The target is the UPF0235 protein SAMN06264365_102498, from Actinomycetota.

Target sequence: MARREVPSGVSVPVRVRPGAGRTRVGGRYAGPRGPALIVAVGAPAVDGKATEAVRRALADALGVRPAEVALRIGATSRDKVFTVDAPAADLEPILARLLGA

Starting nanobody, numbered sequentially along the chain: QVQLQESGGGLVQPGGSLRLSCAASGFTLSTYLTYWVRQAPGEGREWVSVIGPKGGTTYYADSVKGRFTIARDNVKNTLYLLMDSLKSDDTAVYYCAALRTGRNSPPFIEHWGQGTQVTVSS

Predicted structure:
Amino acid sequence: MARREVPSGVSVPVRVRPGAGRTRVGGRYAGPRGPALIVAVGAPAVDGKATEAVRRALADALGVRPAEVALRIGATSRDKVFTVDAPAADLEPILARLLGA
Amino acid sequence: QVQLQESGGGLVQPGGSLRLSCAASGFTLSTYLTYWVRQAPGEGREWVSVIGPKGGTTYYADSVKGRFTIARDNVKNTLYLLMDSLKSDDTAVYYCAALRTGRNSPPFIEHWGQGTQVTVSS
């Protein structure tokens, strides 16, 4: 099922903390692209396992399905950018709360 | 130059009221989600209240619900927090913030104020 080429979704910069004791989404990190949301996951930073764990954790925290969250930048970096296919107005209050945690 | 500047803090007795203001310069506040966060000494930041870009969606933390009111004046480019029935637990530095998300780039556009002290003490 093909996605549209027109820009869609909200760009969410993320700082990944792999190998954490528990999954947690919250807090802000001063990253290379400005403020980033901290996402801690238990998965190790190997073979894309952390990326997939982060994608699912982010989807859950934002109240969207994993299919609506896609990695755009940072496949091999702890500084990633995901695109979330949902209206900015729905996501922004949630993001503000998560960034402020 | 982009700036958020809080004012209106001070010392007040329990049960009192204060009105915090947050004036924006260098950008249009009404195009952002705008909100208040507070931080008490030795504690983490606590999200207090948010109002959406068009003013339709508001939310309050349970700890302040019924006592605080968030409002935005788009003509004055200023966010307000009206605080009633203040308690000692409301003592904190209050920060205003603005968030707008981007699509492909740039990701987040976030602005923060410098904070204003509110002290509730008998």

All structures and outcomes here are computed by a model, and none is measured in an experiment.

The first trial is Gly102→Ser, in the binder's CDR3 loop. The glycine has no contacts to report, because the model cannot place the starting nanobody reliably. Predicted affinity rises sharply, and this variant becomes the incumbent, the design on which further replacements are made. Ser102 only grazes target Ser11, which hardly explains the gain. Giving up a flexible glycine may help the loop settle into shape.

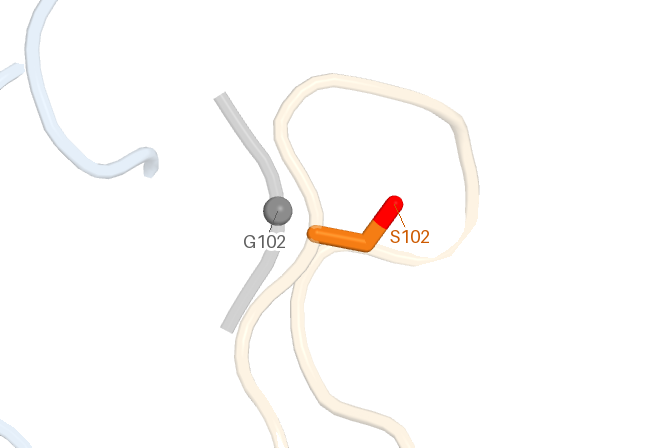
Gly102→Ser, with no target residue near enough to draw; close-ups show the old side chain in gray, the new one in orange and target residues in blue. Each close-up shows one of several predicted models, with close polar atoms joined by dashes; a bond that most other predictions lack is treated as absent in the text.

Next door, Arg103→Leu replaces an arginine that lightly brushes target Ser8 and Gly9. The result is a large predicted loss. Leu103 rests against target Gly9 and Val10, so a shortage of contact is not the obvious cause. The position may need arginine's reach and polar tip.

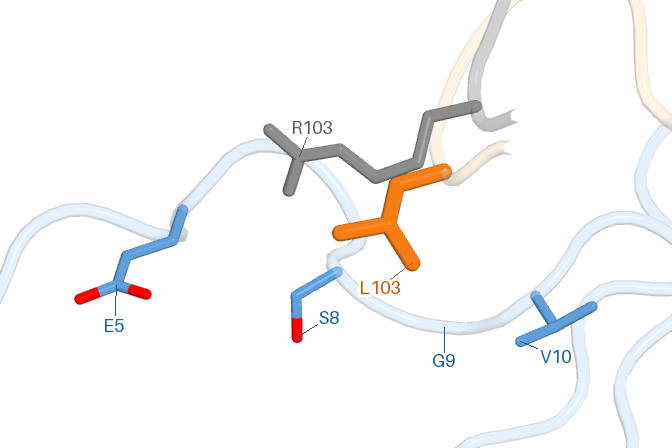
Arg103→Leu beside target Glu5, Ser8, Gly9 and Val10.

Phe108→Asp changes a CDR3 ring that sits among target Val12, Pro13, Pro35, Leu95 and Leu99. The variant is expected to be a much weaker binder, and the model no longer finds a convincing placement for it. Aspartate is short and charged, so it would probably leave this hydrophobic patch unfilled while paying to shed its water.

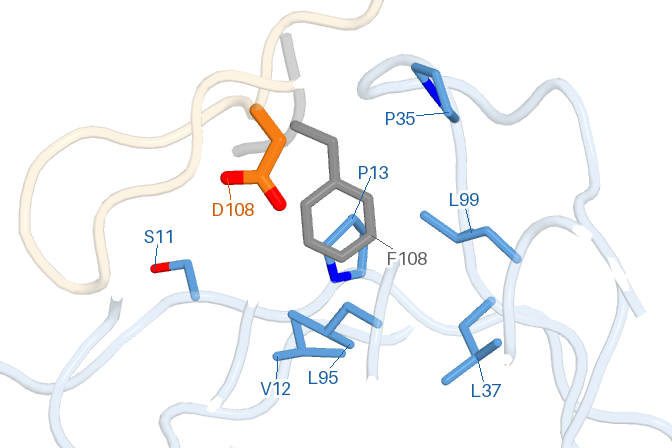
Phe108→Asp laid onto the incumbent's pose, with target residues including Val12, Pro13, Pro35, Leu95 and Leu99.

Leu99→Ile + Phe108→Gly alters the same ring together with the binder's Leu99, a CDR3 residue lying against target Leu95, Ala96 and Leu99. Predicted affinity falls steeply, and the pose becomes uncertain. Losing the ring is a plausible cause, although the differently branched isoleucine could also contribute.

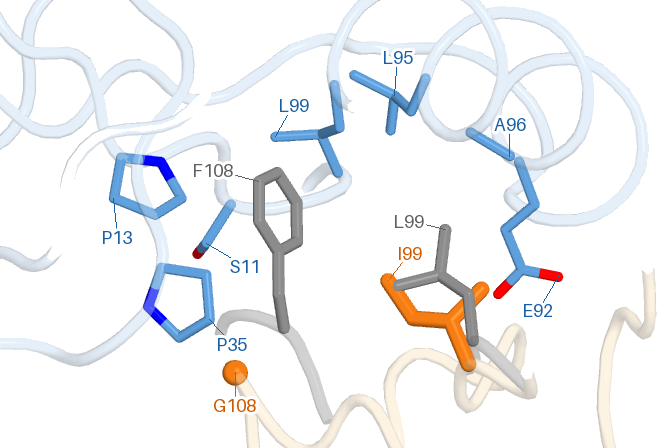
Leu99→Ile + Phe108→Gly laid onto the incumbent's pose, near target Pro13, Pro35, Leu95, Ala96 and Leu99.

Pro53→His + Thr101→Asn spans two loops. Pro53 in CDR2 just reaches target Glu92, while Thr101 in CDR3 contacts target Val10 and Glu92 and hydrogen-bonds to that glutamate through both backbone and side chain. By the model, the pair is far less likely to bind. No dependable pose emerges. Either replacement might disturb the fit around Glu92, and their effects cannot be separated.

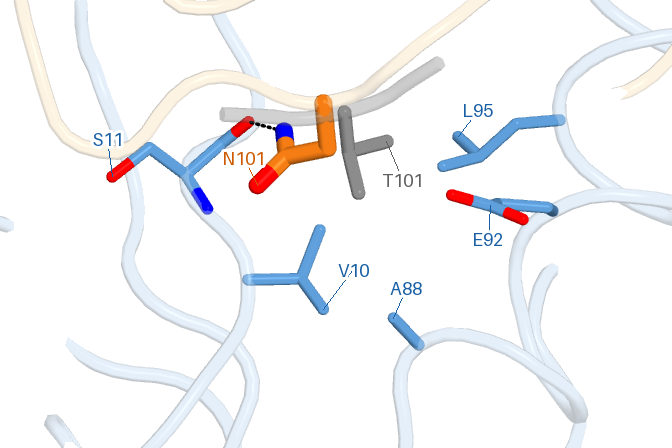
Thr101→Asn with target Val10, Ser11, Ala88, Glu92 and Leu95.

In CDR1, Tyr35→Asn replaces a ring that leans on Ala96 in a target helix. A large predicted loss follows, and the model is unsure where the nanobody sits. Alanine offers only a methyl group, so the binder may need a broad side chain to cover this part of the helix.

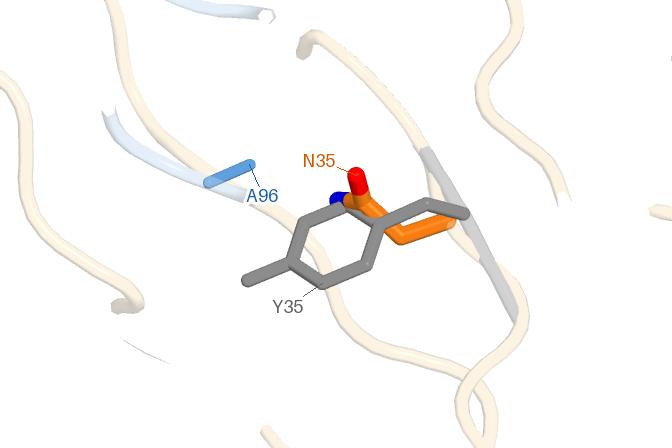
Tyr35→Asn laid onto the incumbent's pose, opposite target Ala96.

Val50→Thr + Pro107→Val combines a CDR2 valine that has no consistent target contact with a CDR3 proline that touches target Ser11, Pro13 and Arg33. This is a predicted gain, and both replacements join the incumbent. Thr50 skims target Ala96, and Val107 keeps only the Arg33 contact. Nearby, the backbones of binder Ser102 and Ser105 now hydrogen-bond to target Ser11, including a backbone-to-backbone bond from Ser102. Releasing the proline's constraint may let CDR3 align with that target strand, but neither replacement is tested alone.

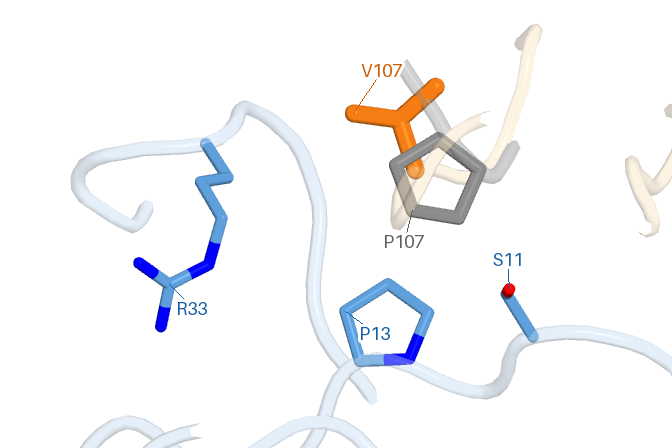
Pro107→Val with target Ser11, Pro13 and Arg33.

Pro106→Asn changes the adjacent proline, which nestles against target Arg33, Ile73 and Val81. Predicted affinity drops a long way. The nanobody adopts a different pose, in which Asn106 has no lasting partner. Proline probably supplies both a nonpolar surface and a useful bend in the loop, and a flexible, polar asparagine would be a poor substitute for either.

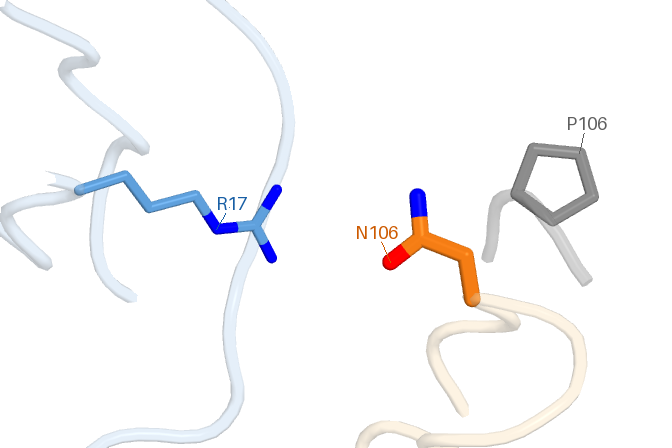
Pro106→Asn near target Arg17, with the old binder laid onto the new pose.

Tyr35→Met returns to the CDR1 ring over target Ala96. The model makes this variant much less likely to bind. Met35 still touches Ala96, so merely reaching that residue is not enough. Together with the asparagine result, this suggests that tyrosine's rigid, flat shape, or possibly its hydroxyl, matters.

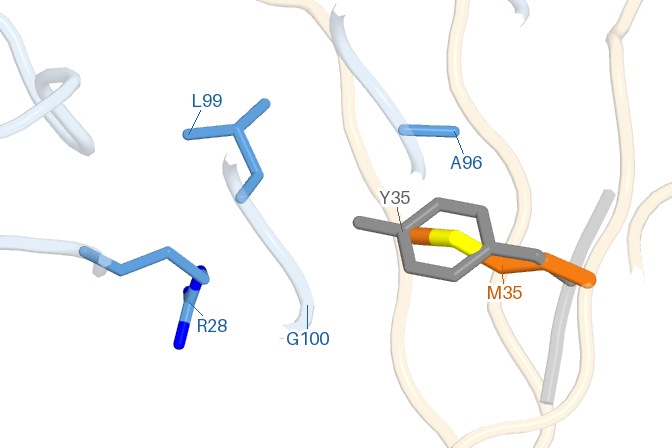
Tyr35→Met with target Arg28, Ala96, Leu99 and Gly100.

Tyr59→Phe + Ser105→Thr removes a hydroxyl from a CDR2 ring resting on target Pro93 and adds a methyl to the CDR3 serine whose backbone bonds to target Ser11. The predicted loss is large, and the model cannot settle on a pose. Phenylalanine keeps the ring, so suspicion leans toward threonine, whose branching could distort the loop beside Ser11. The pairing leaves that unproven.

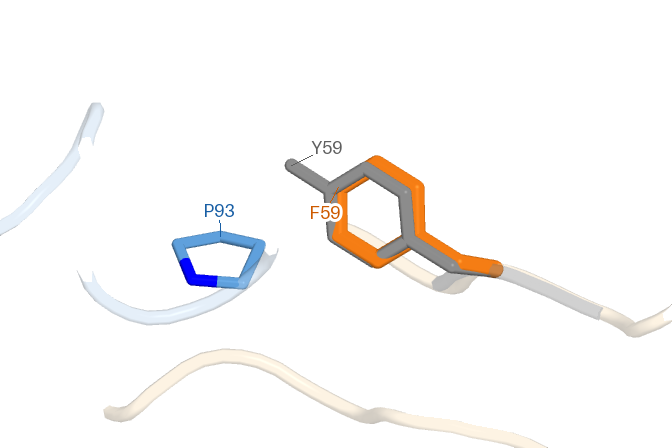
Tyr59→Phe laid onto the incumbent's pose, next to target Pro93.

Arg103→Thr revisits an arginine that, in the current incumbent, hydrogen-bonds to the backbones of target Ser8 and Ala86 and lies along Gly9 and Val10. A far weaker binder is expected. Thr103 retains only the Gly9 contact. It is probably too short to bridge those backbone groups, and the leucine tried earlier has no side-chain hydrogen-bond donor to offer them.

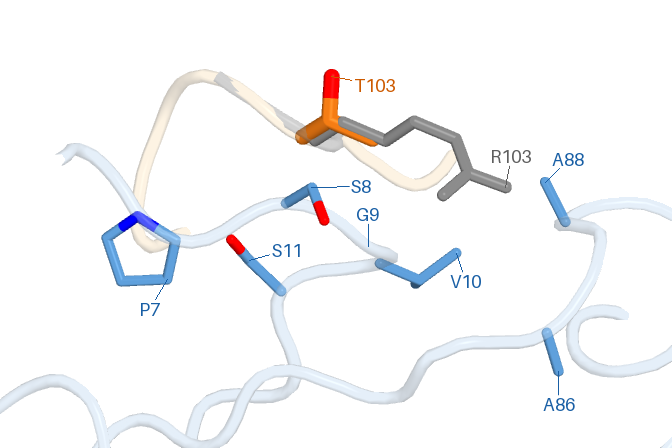
Arg103→Thr among target residues including Ser8, Gly9, Val10 and Ala86.

Thr101→Leu swaps out the threonine that touches target Val10 and hydrogen-bonds to Glu92. Predicted affinity falls. Leu101 actually touches more of the target, adding Ala88, Leu91 and Leu95, and keeps its backbone bond to Glu92. However, the side-chain bond is gone, as are binder Ser102's bonds to target Ser11. The bulkier residue may push the loop out of alignment, costing more than the added hydrophobic contact returns.

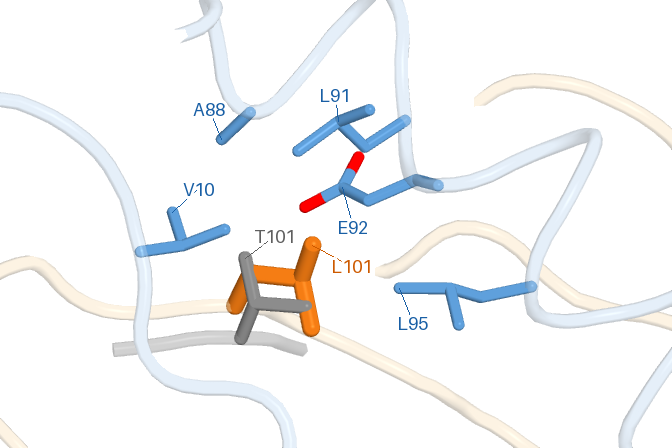
Thr101→Leu with target Val10, Ala88, Leu91, Glu92 and Leu95.

Toward the end of CDR3, Glu110→Leu replaces a glutamate that forms a salt bridge with target Arg28 and contacts Pro35. The variant is expected to be a stronger binder and becomes the incumbent. Leu110 gives up the salt bridge but stays on Pro35, while binder Leu99 gains contact with target Glu92. A nonpolar side chain may suit the proline's surface better, and salt bridges often yield little once both charges have paid to lose water.

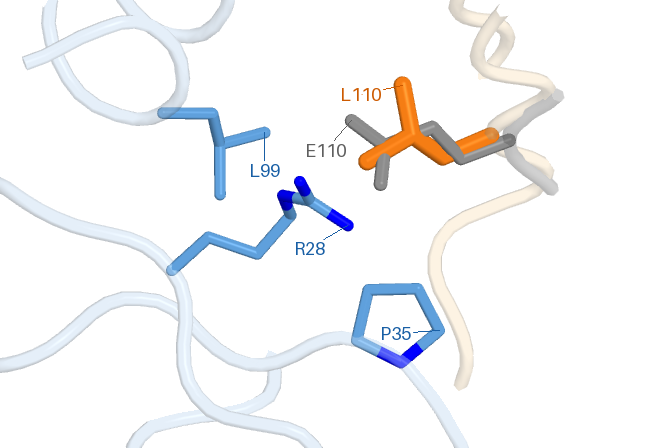
Glu110→Leu with target Arg28, Pro35 and Leu99.

Tyr59→Asp + Asn104→Ser changes the ring on target Pro93 and a CDR3 asparagine with no regular partner. Predicted affinity is about level, so the incumbent stays. Asp59 forms a salt bridge with target Arg97, and the backbone of Ser104 hydrogen-bonds to target Arg72. These polar contacts may offset the lost ring, or neither position may contribute much.

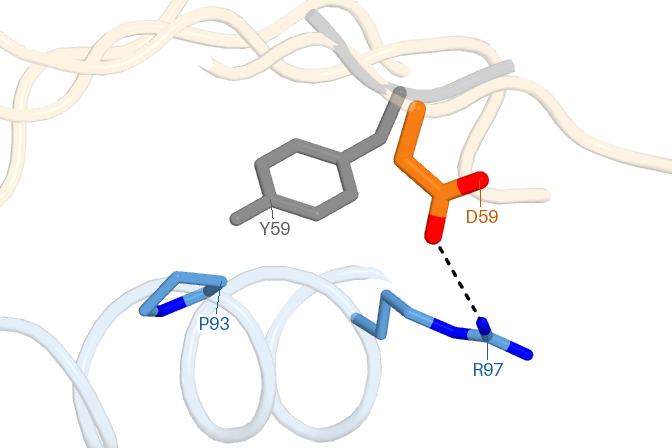
Tyr59→Asp with target Pro93 and Arg97.

Arg100→Gln removes the charge from a CDR3 residue in glancing contact with target Glu92. By the model, binding is about as likely as before, and the replacement is not kept. Gln100 meets Glu92 just as lightly, which suggests that the arginine gains little from having an opposite charge nearby.

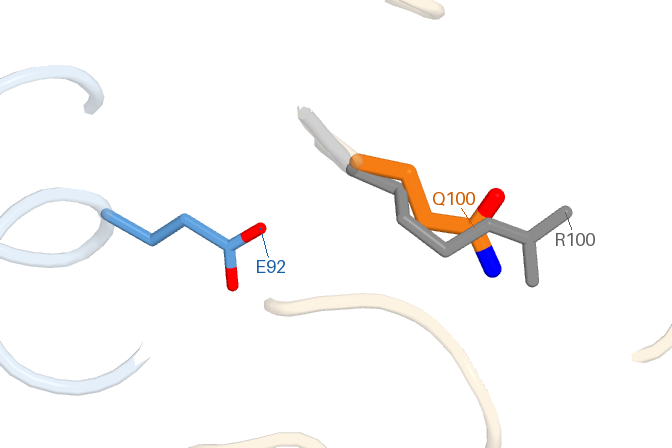
Arg100→Gln beside target Glu92.

Arg103→Lys + Phe108→Tyr changes the arginine bonded to the backbones of target Ser8 and Ala86, along with the ring now seated among target Val12, Pro13, Ala36, Leu95 and Leu99. Together they bring a large predicted loss. Lys103 remains against target Gly9 and Val10 but lacks the hydrogen bonds. Tyr108 bonds to the backbone of target Leu37 and touches Pro35, while losing Ala36 and Leu95. Lysine may be unable to mimic arginine's forked tip, and the added hydroxyl may shift the ring. Either could account for the outcome.

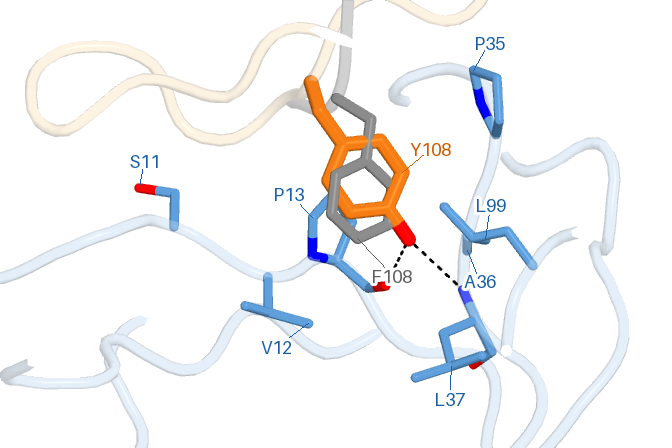
Phe108→Tyr among target residues including Val12, Pro13, Pro35, Leu37 and Leu99.

Tyr59→Trp enlarges the CDR2 ring on target Pro93. Predicted affinity is essentially unchanged, and tyrosine stays. Trp59 rests on the same proline without finding another partner, so this position appears to have room for extra bulk but little use for it.

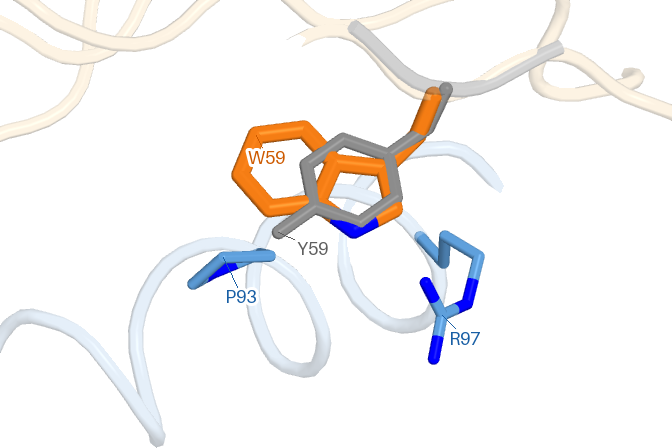
Tyr59→Trp with target Pro93 and Arg97.

The best design overall carries Val50→Thr + Gly102→Ser + Pro107→Val + Glu110→Leu. The model places it with confidence, and it is expected to be a much stronger binder than the starting nanobody.

Final sequence: QVQLQESGGGLVQPGGSLRLSCAASGFTLSTYLTYWVRQAPGEGREWVSTIGPKGGTTYYADSVKGRFTIARDNVKNTLYLLMDSLKSDDTAVYYCAALRTSRNSPVFILHWGQGTQVTVSS

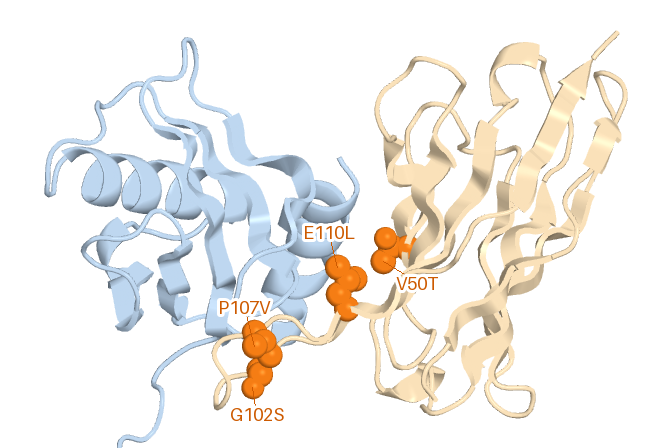
The final complex, with the target in pale blue, the binder in pale orange and the side chains that differ from the start as orange spheres.

Against this target, the predictions favor an interface carried mainly by CDR3. Its hydrophobic anchor is Phe108, set between the target's Val12 and Pro13 and the helix bearing Leu95 and Leu99. Around it, binder Leu99 lies on that helix, Pro106 meets target Arg33, Ile73 and Val81, and leucine is preferred to glutamate at 110, over target Pro35.

The loop's polar contacts seem to depend on precise shape. The model favors a small threonine at 101 to bond with target Glu92, arginine at 103 to reach the backbones of target Ser8 and Ala86, and serine over glycine at 102. The backbones of Ser102 and Ser105 hold target Ser11, an arrangement that appears when Thr50 and Val107 arrive together. Outside CDR3, tyrosine is preferred at 35, over target Ala96, while binder positions 59 and 100 accept some variation.

The predictions argue against removing the rings at 35, 106 or 108, shortening Arg103, or exchanging Thr101's hydroxyl for hydrophobic bulk. They favor nonpolar side chains on the target's nonpolar patches, provided CDR3 keeps its hydrogen bonds to the target's Ser11 and Glu92.